User: How can a binder cover a surface where exposed nonpolar side chains lie between an acidic patch and a basic one? That is the problem at this site on a tetratricopeptide repeat protein from Thiorhodovibrio.

The target is: MQESEVKTLVDFDGVLRIAQLELPADDYAMILDADAGAPEAECEFGLWLLENGRETLAVEWLQRAAHAGVADAMQWLGKLYARGEGVEQDEAQATEWIKQAAAHGHPIAQRQVAELGL

The starting minibinder, 69 residues long, is: PKKILEKLLEVFDKLDKILLKEYLKEFERIMKSGNDDKVRRIFRRLRILFNSNGVNEDTIKKFLDEFEE

In silico complex, binder last:
């Protein structure tokens, strides 16, 4: 097992402890797809981590997905920066992520830009 | 419109209000679609939003139970 593969397993260590309960098959498949680098799965895994209270790790995975062009991940990063969840609160960074999501065609982010005057 | 929803929207910040409203517009269509993956995903997003805005777990359960009926 390569050093990078060991570090990936260590990054999942906290997630695996939480998932000592039986996982639904779709969640397990999503985690495997995210580990393989599928951008949409990286986004969904990031949200799964948020749901399980792992905010700092969730930001890392949402950033991977956002940099790969997943607009939903950009919208969620905007929310996390606005509130300081998993990252230091930063309104300018939050606004920039929401604008990026809108530019990528995210309908909710487009509404957020329009309604909030961003 | 349910009064529980109106009270919840009063405590949501401006960004999350828009997000919640848009997710709820899609929610009934997704539930009727029979697509288990889409159902699981929309519930995940709703739970995150409620937790972020300080909605207590009893209120979350009541709200989600009313939607599932």
């Amino acid at each position: 097992m390569q050093e990078s593969e060991v570090k990936t397993l260590v990054d999942f260590d906290g997630v695996l402890r939480i998932a000592q309960l039986e996982l639904p098959a779709d969640d397990y498949a999503m985690i495997l797809d995210a580990d393989a680098g599928a951008p949409e799965a990286e986004c969904e895994f990031g949200l799964w981590l948020l749901e399980n209270g792992r905010e700092t790790l969730a930001v890392e995975w949402l950033q991977r997905a956002a940099h790969a062009g997943v607009a939903d991940a950009m919208q969620w990063l905007g929310k996390l920066y606005a509130r300081g969840e998993g990252v230091e609160q930063d309104e300018a960074q939050a606004t920039e992520w929401i604008k990026q999501a809108a530019a990528h065609g995210h309908p909710i982010a487009q509404r957020q830009v329009a309604e909030l005057g961003l | 419109p349910k009064k529980i929803l109106e009270k919840l929207l009063e405590v949501f910040d401006k960004l999350d209000k828009i997000l919640l409203k848009e997710y709820l517009k899609e929610f009934e269509r997704i539930m009727k679609s029979g697509n288990d993956d889409k159902v699981r995903r929309i519930f995940r997003r709703l739970r995150i939003l409620f937790n972020s805005n300080g909605v207590n777990e009893d209120t979350i359960k009541k709200f989600l139970d009313e939607f599932e009926e």

Expert: It has to shield the nonpolar groups from water while offering suitable partners to the charges around them. This design approaches the site mainly with its second and third helices. All structures and binding outcomes discussed here are computed, not measured.

User: The first trial changes R to M at position 45, in the binder's third helix. The arginine forms salt bridges with target E44 and D72 and rests against L47 and W76. What happens?

Expert: The variant is predicted to bind worse, so R45 stays. Methionine still touches target L47 and W76 but cannot form the salt bridges, which probably explains the loss. Some second-helix contacts also shift.

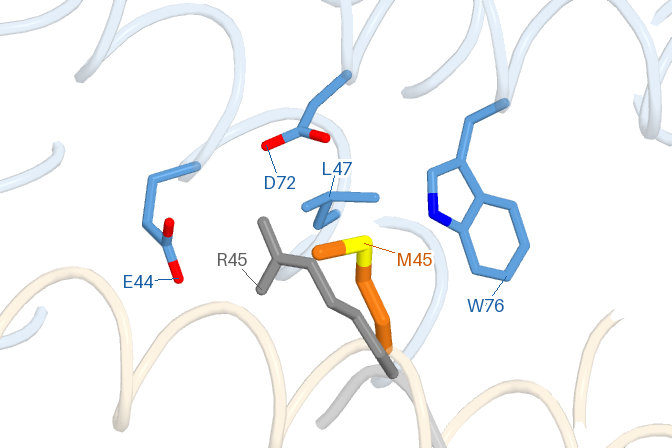
R to M at position 45 near target E44, L47, D72 and W76, with the old side chain gray, the new one orange and target residues blue. Here and below, any dashes link polar atoms that lie close in one sampled model; the text counts only contacts that most of the models share.

User: What about K to L at position 25, in the second helix, where lysine has no lasting contact with the target?

Expert: Computed binding is about level, and K25 remains. Leucine finds no steady partner either.

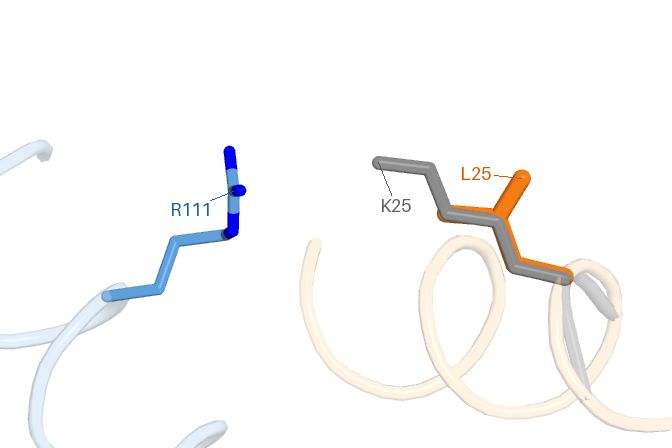
K to L at position 25, shown with target R111.

User: Binder R47, in the third helix, forms a salt bridge with target E51. How does R to L at position 47 fare?

Expert: This mutation is predicted to weaken binding and is dropped. Leucine only grazes target E51, and a purely nonpolar group may be a poor neighbor for that carboxylate.

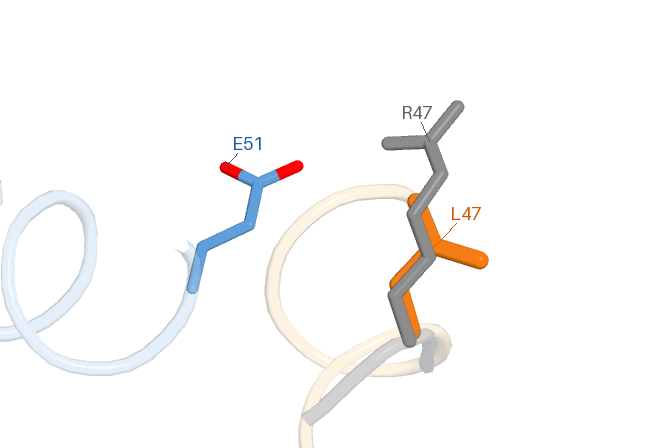
R to L at position 47, beside target E51.

User: Next is E to Q at position 22, in the second helix. The glutamate lies against target I108 and R111 and pairs with the arginine's charge.

Expert: Predicted binding hardly changes, so E22 stays. Glutamine touches both residues without the salt bridge, suggesting that this charge pair adds little.

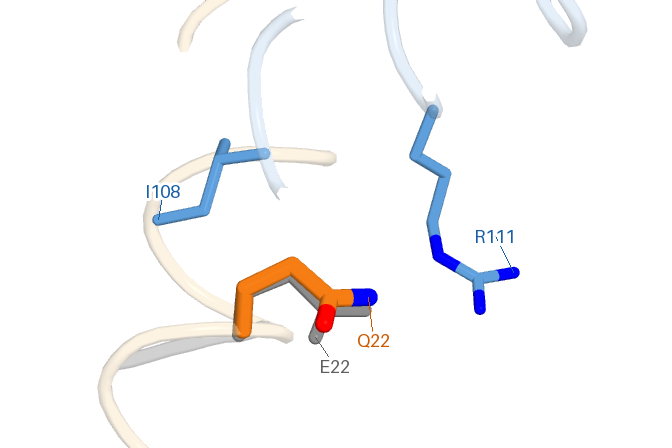
E to Q at position 22, with target I108 and R111.

User: And I to V at position 18? This second-helix isoleucine contacts target R111, Q112, E115 and L116.

Expert: The variant is predicted to bind about as well, and I18 is retained. The smaller valine no longer reaches target L116, a contact that appears dispensable.

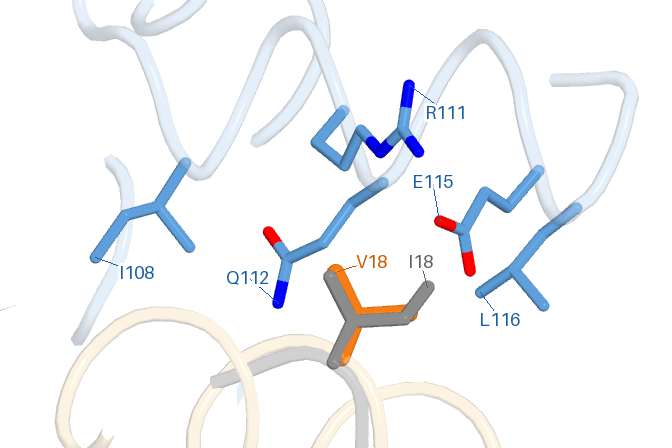
I to V at position 18, among target R111, Q112, E115 and L116.

User: What does R to K at position 47 do, given the arginine's salt bridge to target E51?

Expert: Computed binding holds steady, and the mutation is not adopted. Lysine makes only marginal contact with target E51, so losing the bridge seems insufficient to explain the leucine result.

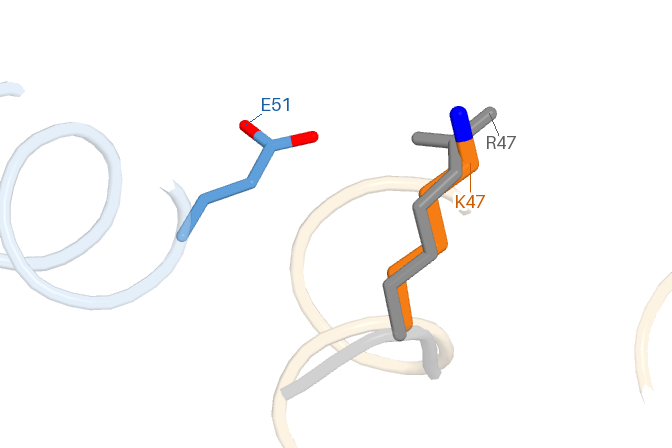
R to K at position 47, near target E51.

User: Binder D13, in the loop before the second helix, forms a salt bridge with target R83. What follows from D to E at position 13?

Expert: There is no clear change in predicted binding, so D13 stays. The longer glutamate scarcely meets target R83, which suggests another nonessential charge pair.

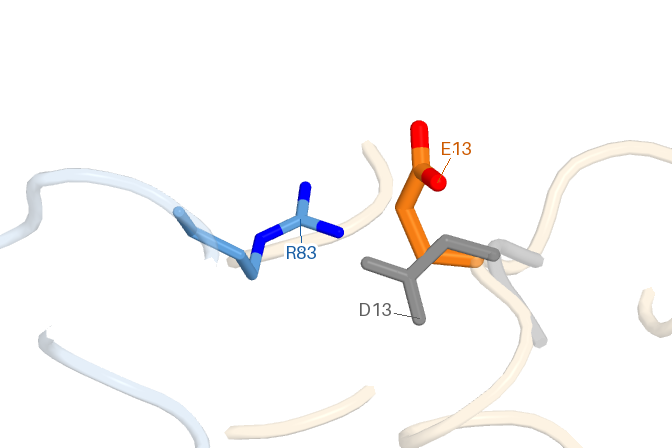
D to E at position 13, beside target R83.

User: How about R to Y at position 47, replacing the partner of target E51 with an aromatic residue?

Expert: It is a comparable predicted binder, and arginine remains. Tyrosine lies against target E51 without a salt bridge. Arginine, lysine and tyrosine all have long side chains with polar ends, which may be what leucine lacks.

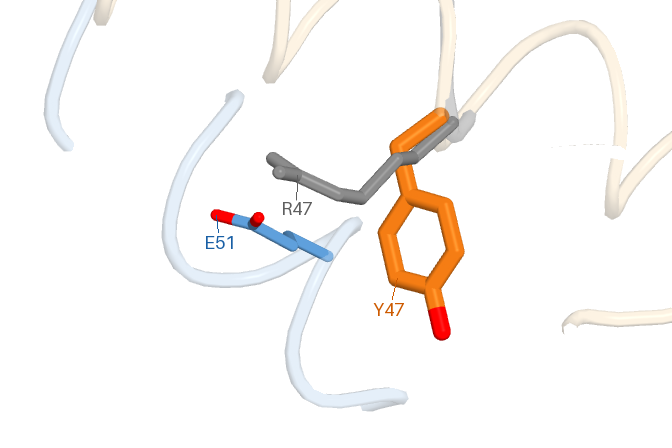
R to Y at position 47, with target E51.

User: In the second helix, binder L19 sits against target Q75, W76 and I108. What does L to M at position 19 give?

Expert: It is predicted to strengthen binding, and this becomes the best design so far. Methionine keeps those contacts and adds target K79. Its flexible, unbranched chain probably fits better between the tryptophan ring and the lysine's hydrocarbon stem.

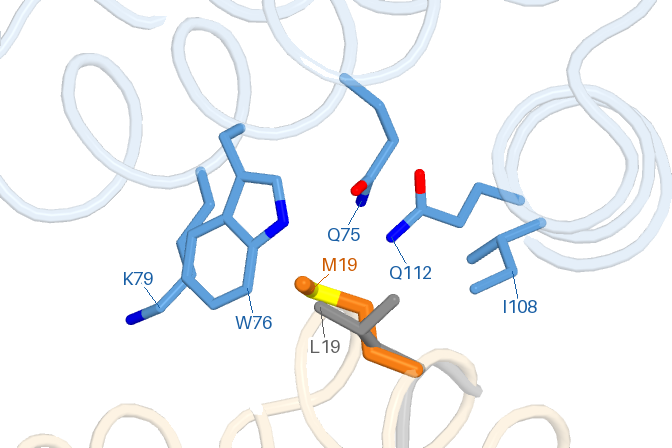
L to M at position 19, among target Q75, W76, K79 and I108.

User: With M19 in place, take Y to W at position 23, on the same helix. The tyrosine touches target W76 and I108 and hydrogen bonds to W76.

Expert: Computed binding goes down, so Y23 stays. Tryptophan touches both residues but loses the hydrogen bond. That loss, perhaps along with the bulkier ring, is the likely cost.

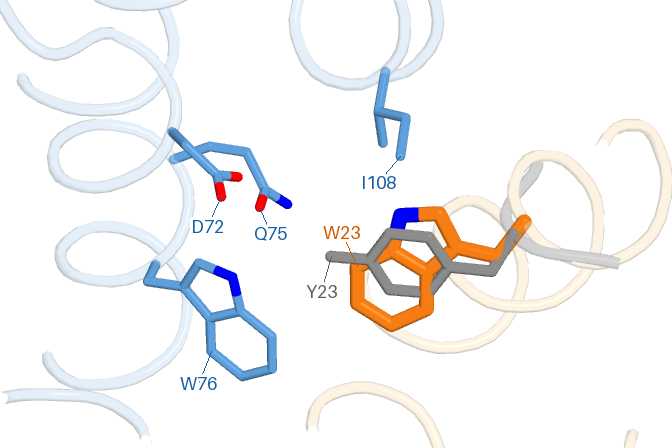
Y to W at position 23, near target W76 and I108.

User: Binder R41, in the third helix, leans on target E44. What about R to N at position 41?

Expert: Predicted binding is much the same, and R41 is kept. Asparagine still meets target E44, so the charge seems unnecessary. Elsewhere, binder N53 gains a hydrogen bond to target R83, while binder R40 loses a salt bridge to target D27.

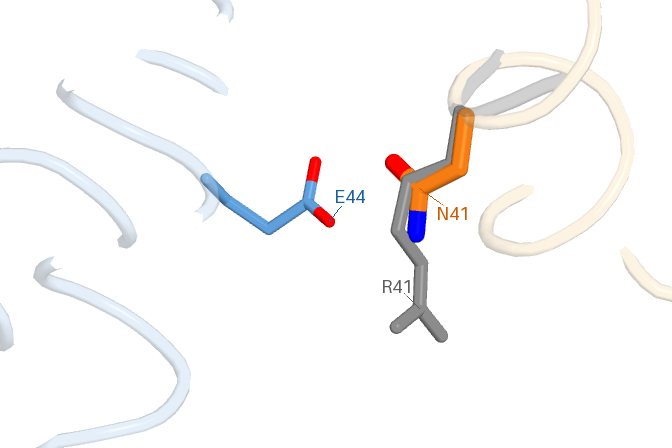
R to N at position 41, beside target E44.

User: Now L to G at position 15, early in the second helix. The leucine contacts target I98, Q112 and L116, with a backbone hydrogen bond to Q112.

Expert: The variant is predicted to bind about as well as the best design so far, which keeps L15. Glycine merely brushes target Q112 and L116, and salt bridges from binder D13 to target R83 and binder R40 to target D27 disappear. The contacts do not explain this tolerance.

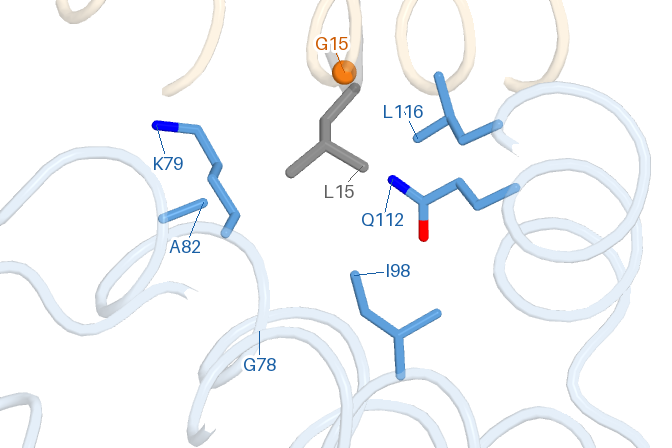
L to G at position 15, with target I98, Q112 and L116.

User: What happens with L to S at position 24? This second-helix leucine has no steady contact with the target.

Expert: Computed binding goes up, so S24 joins M19 in the best design so far. Serine makes no steady contact either. Binder N53 gains a hydrogen bond to target R83, and binder M19 loses touch with target I108. The effect may be indirect, but that hydrogen bond also appears with the neutral mutation at position 41, so the cause is unclear.

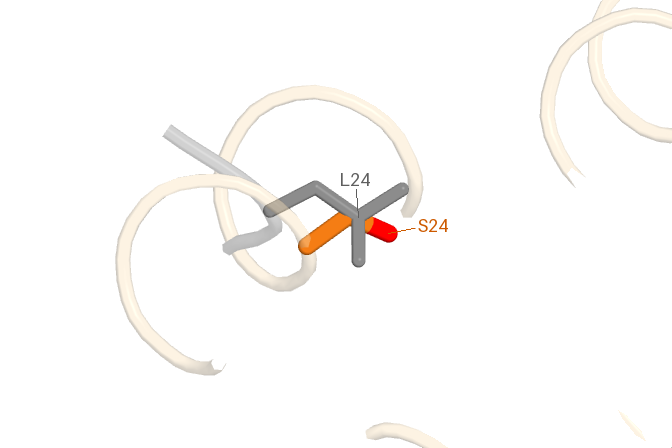
L to S at position 24, with no target residue close enough to draw.

User: On this background, what does Y to W at position 23 do? The tyrosine still hydrogen bonds to target W76 and touches W76 and I108.

Expert: The variant is a far poorer predicted binder, and Y23 stays. Tryptophan again keeps the packing without the hydrogen bond, supporting the idea that the tyrosine hydroxyl matters.

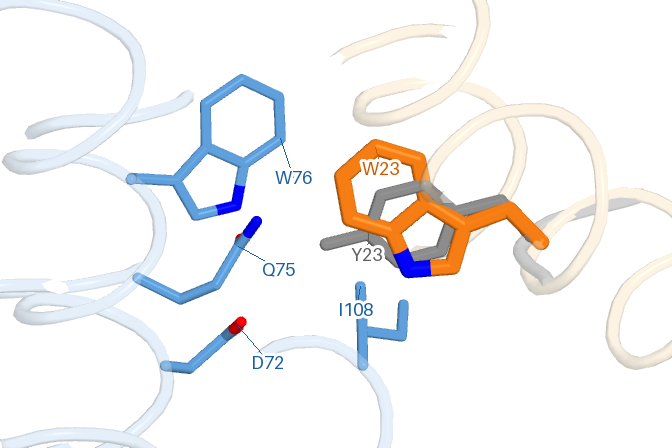
Y to W at position 23, shown with target D72, Q75, W76 and I108.

User: Binder R44, in the third helix, forms salt bridges with target D27, E44 and E51 and lies against L47, W48 and E51. How does R to E at position 44 fare?

Expert: It is predicted to diminish binding greatly and is discarded. No reliable bound arrangement emerges, so the new contacts are unknown. Placing a negative charge among the target's carboxylates probably turns attraction into repulsion.

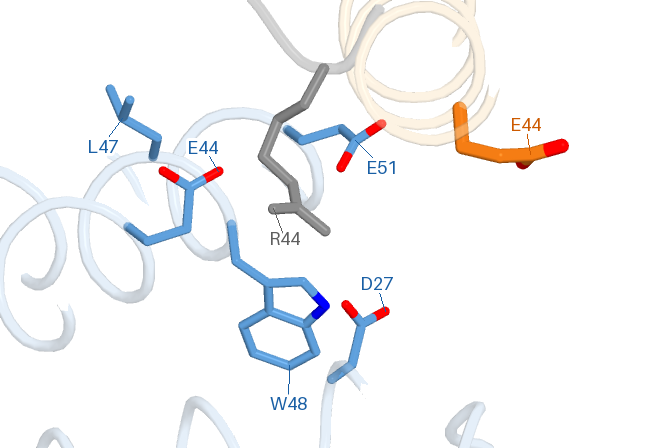
R to E at position 44, laid onto the earlier design's pose, with target D27, E44, L47, W48 and E51.

User: And L to W at position 49, where the third-helix leucine rests on target W76 and K79?

Expert: Computed binding falls sharply, so L49 remains. The variant cannot be placed on the target with confidence. The large indole ring may simply have no room there.

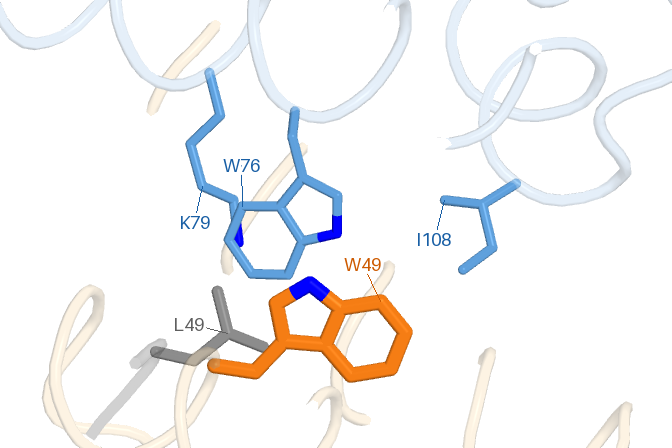
L to W at position 49, near target W76, K79 and I108.

User: In the best design so far, binder R47 touches target E51 without a salt bridge. What does R to K at position 47 do here?

Expert: Predicted binding is again essentially unchanged, and R47 stays. Lysine has little contact with target E51, and binder D13 trades its salt bridge with target R83 for simple packing. Neither interaction seems decisive.

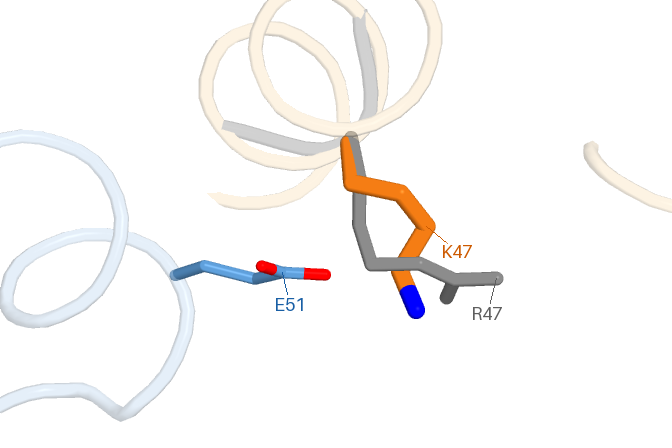
R to K at position 47, beside target E51.

User: Binder M19 now contacts target Q75, W76 and K79. What about M to I at position 19?

Expert: The variant is predicted to bind far worse, so M19 is kept. Its placement is too uncertain to assign contacts. Isoleucine branches right next to the backbone, unlike leucine and methionine, so shape probably matters here as well as hydrophobicity.

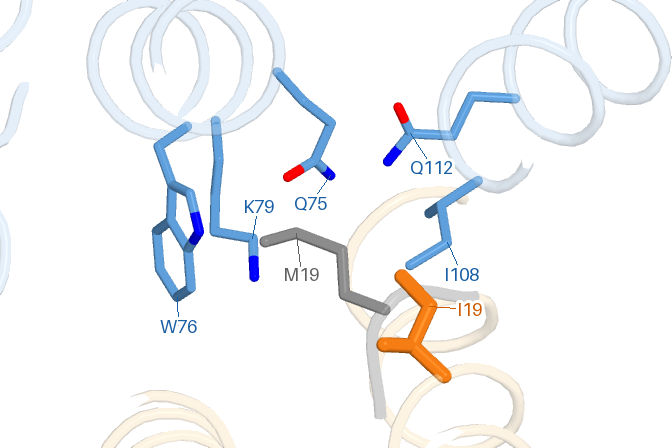
M to I at position 19, among target Q75, W76, K79 and I108.

User: Which design comes out best overall?

Expert: It carries L to M at position 19 and L to S at position 24. It is predicted to bind far better than the starting design, with a confidently modelled interface.

Its sequence is: PKKILEKLLEVFDKLDKIMLKEYSKEFERIMKSGNDDKVRRIFRRLRILFNSNGVNEDTIKKFLDEFEE

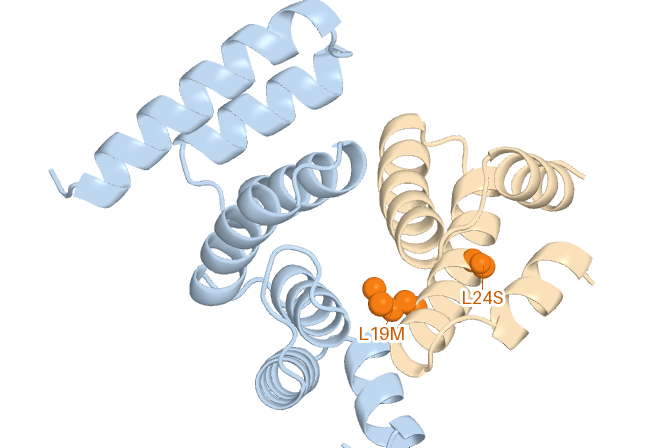
The whole final complex, with the target pale blue, the binder pale orange and side chains that differ from the start as orange spheres.

User: What does this target want from a binder?

Expert: The predictions favor a close fit around target W76. On the binder, that means flexible methionine at 19, hydrogen-bonding tyrosine at 23 and moderately sized leucine at 49. Binder I48 also covers this patch, though no trial tests it. For the target's acidic D27, E44, E51 and D72, they favor arginines at binder positions 44 and 45, which supply both charge and packing.

Serine is favored over leucine at binder position 24, for unclear reasons. Positions 13, 15, 18, 22, 25 and 41 each tolerate the one mutation tried, and 47 accepts long side chains with polar ends. The predictions argue against leucine at 47 or methionine at 45, and most strongly against isoleucine at 19, tryptophan at 23 or 49, and a negative charge at 44.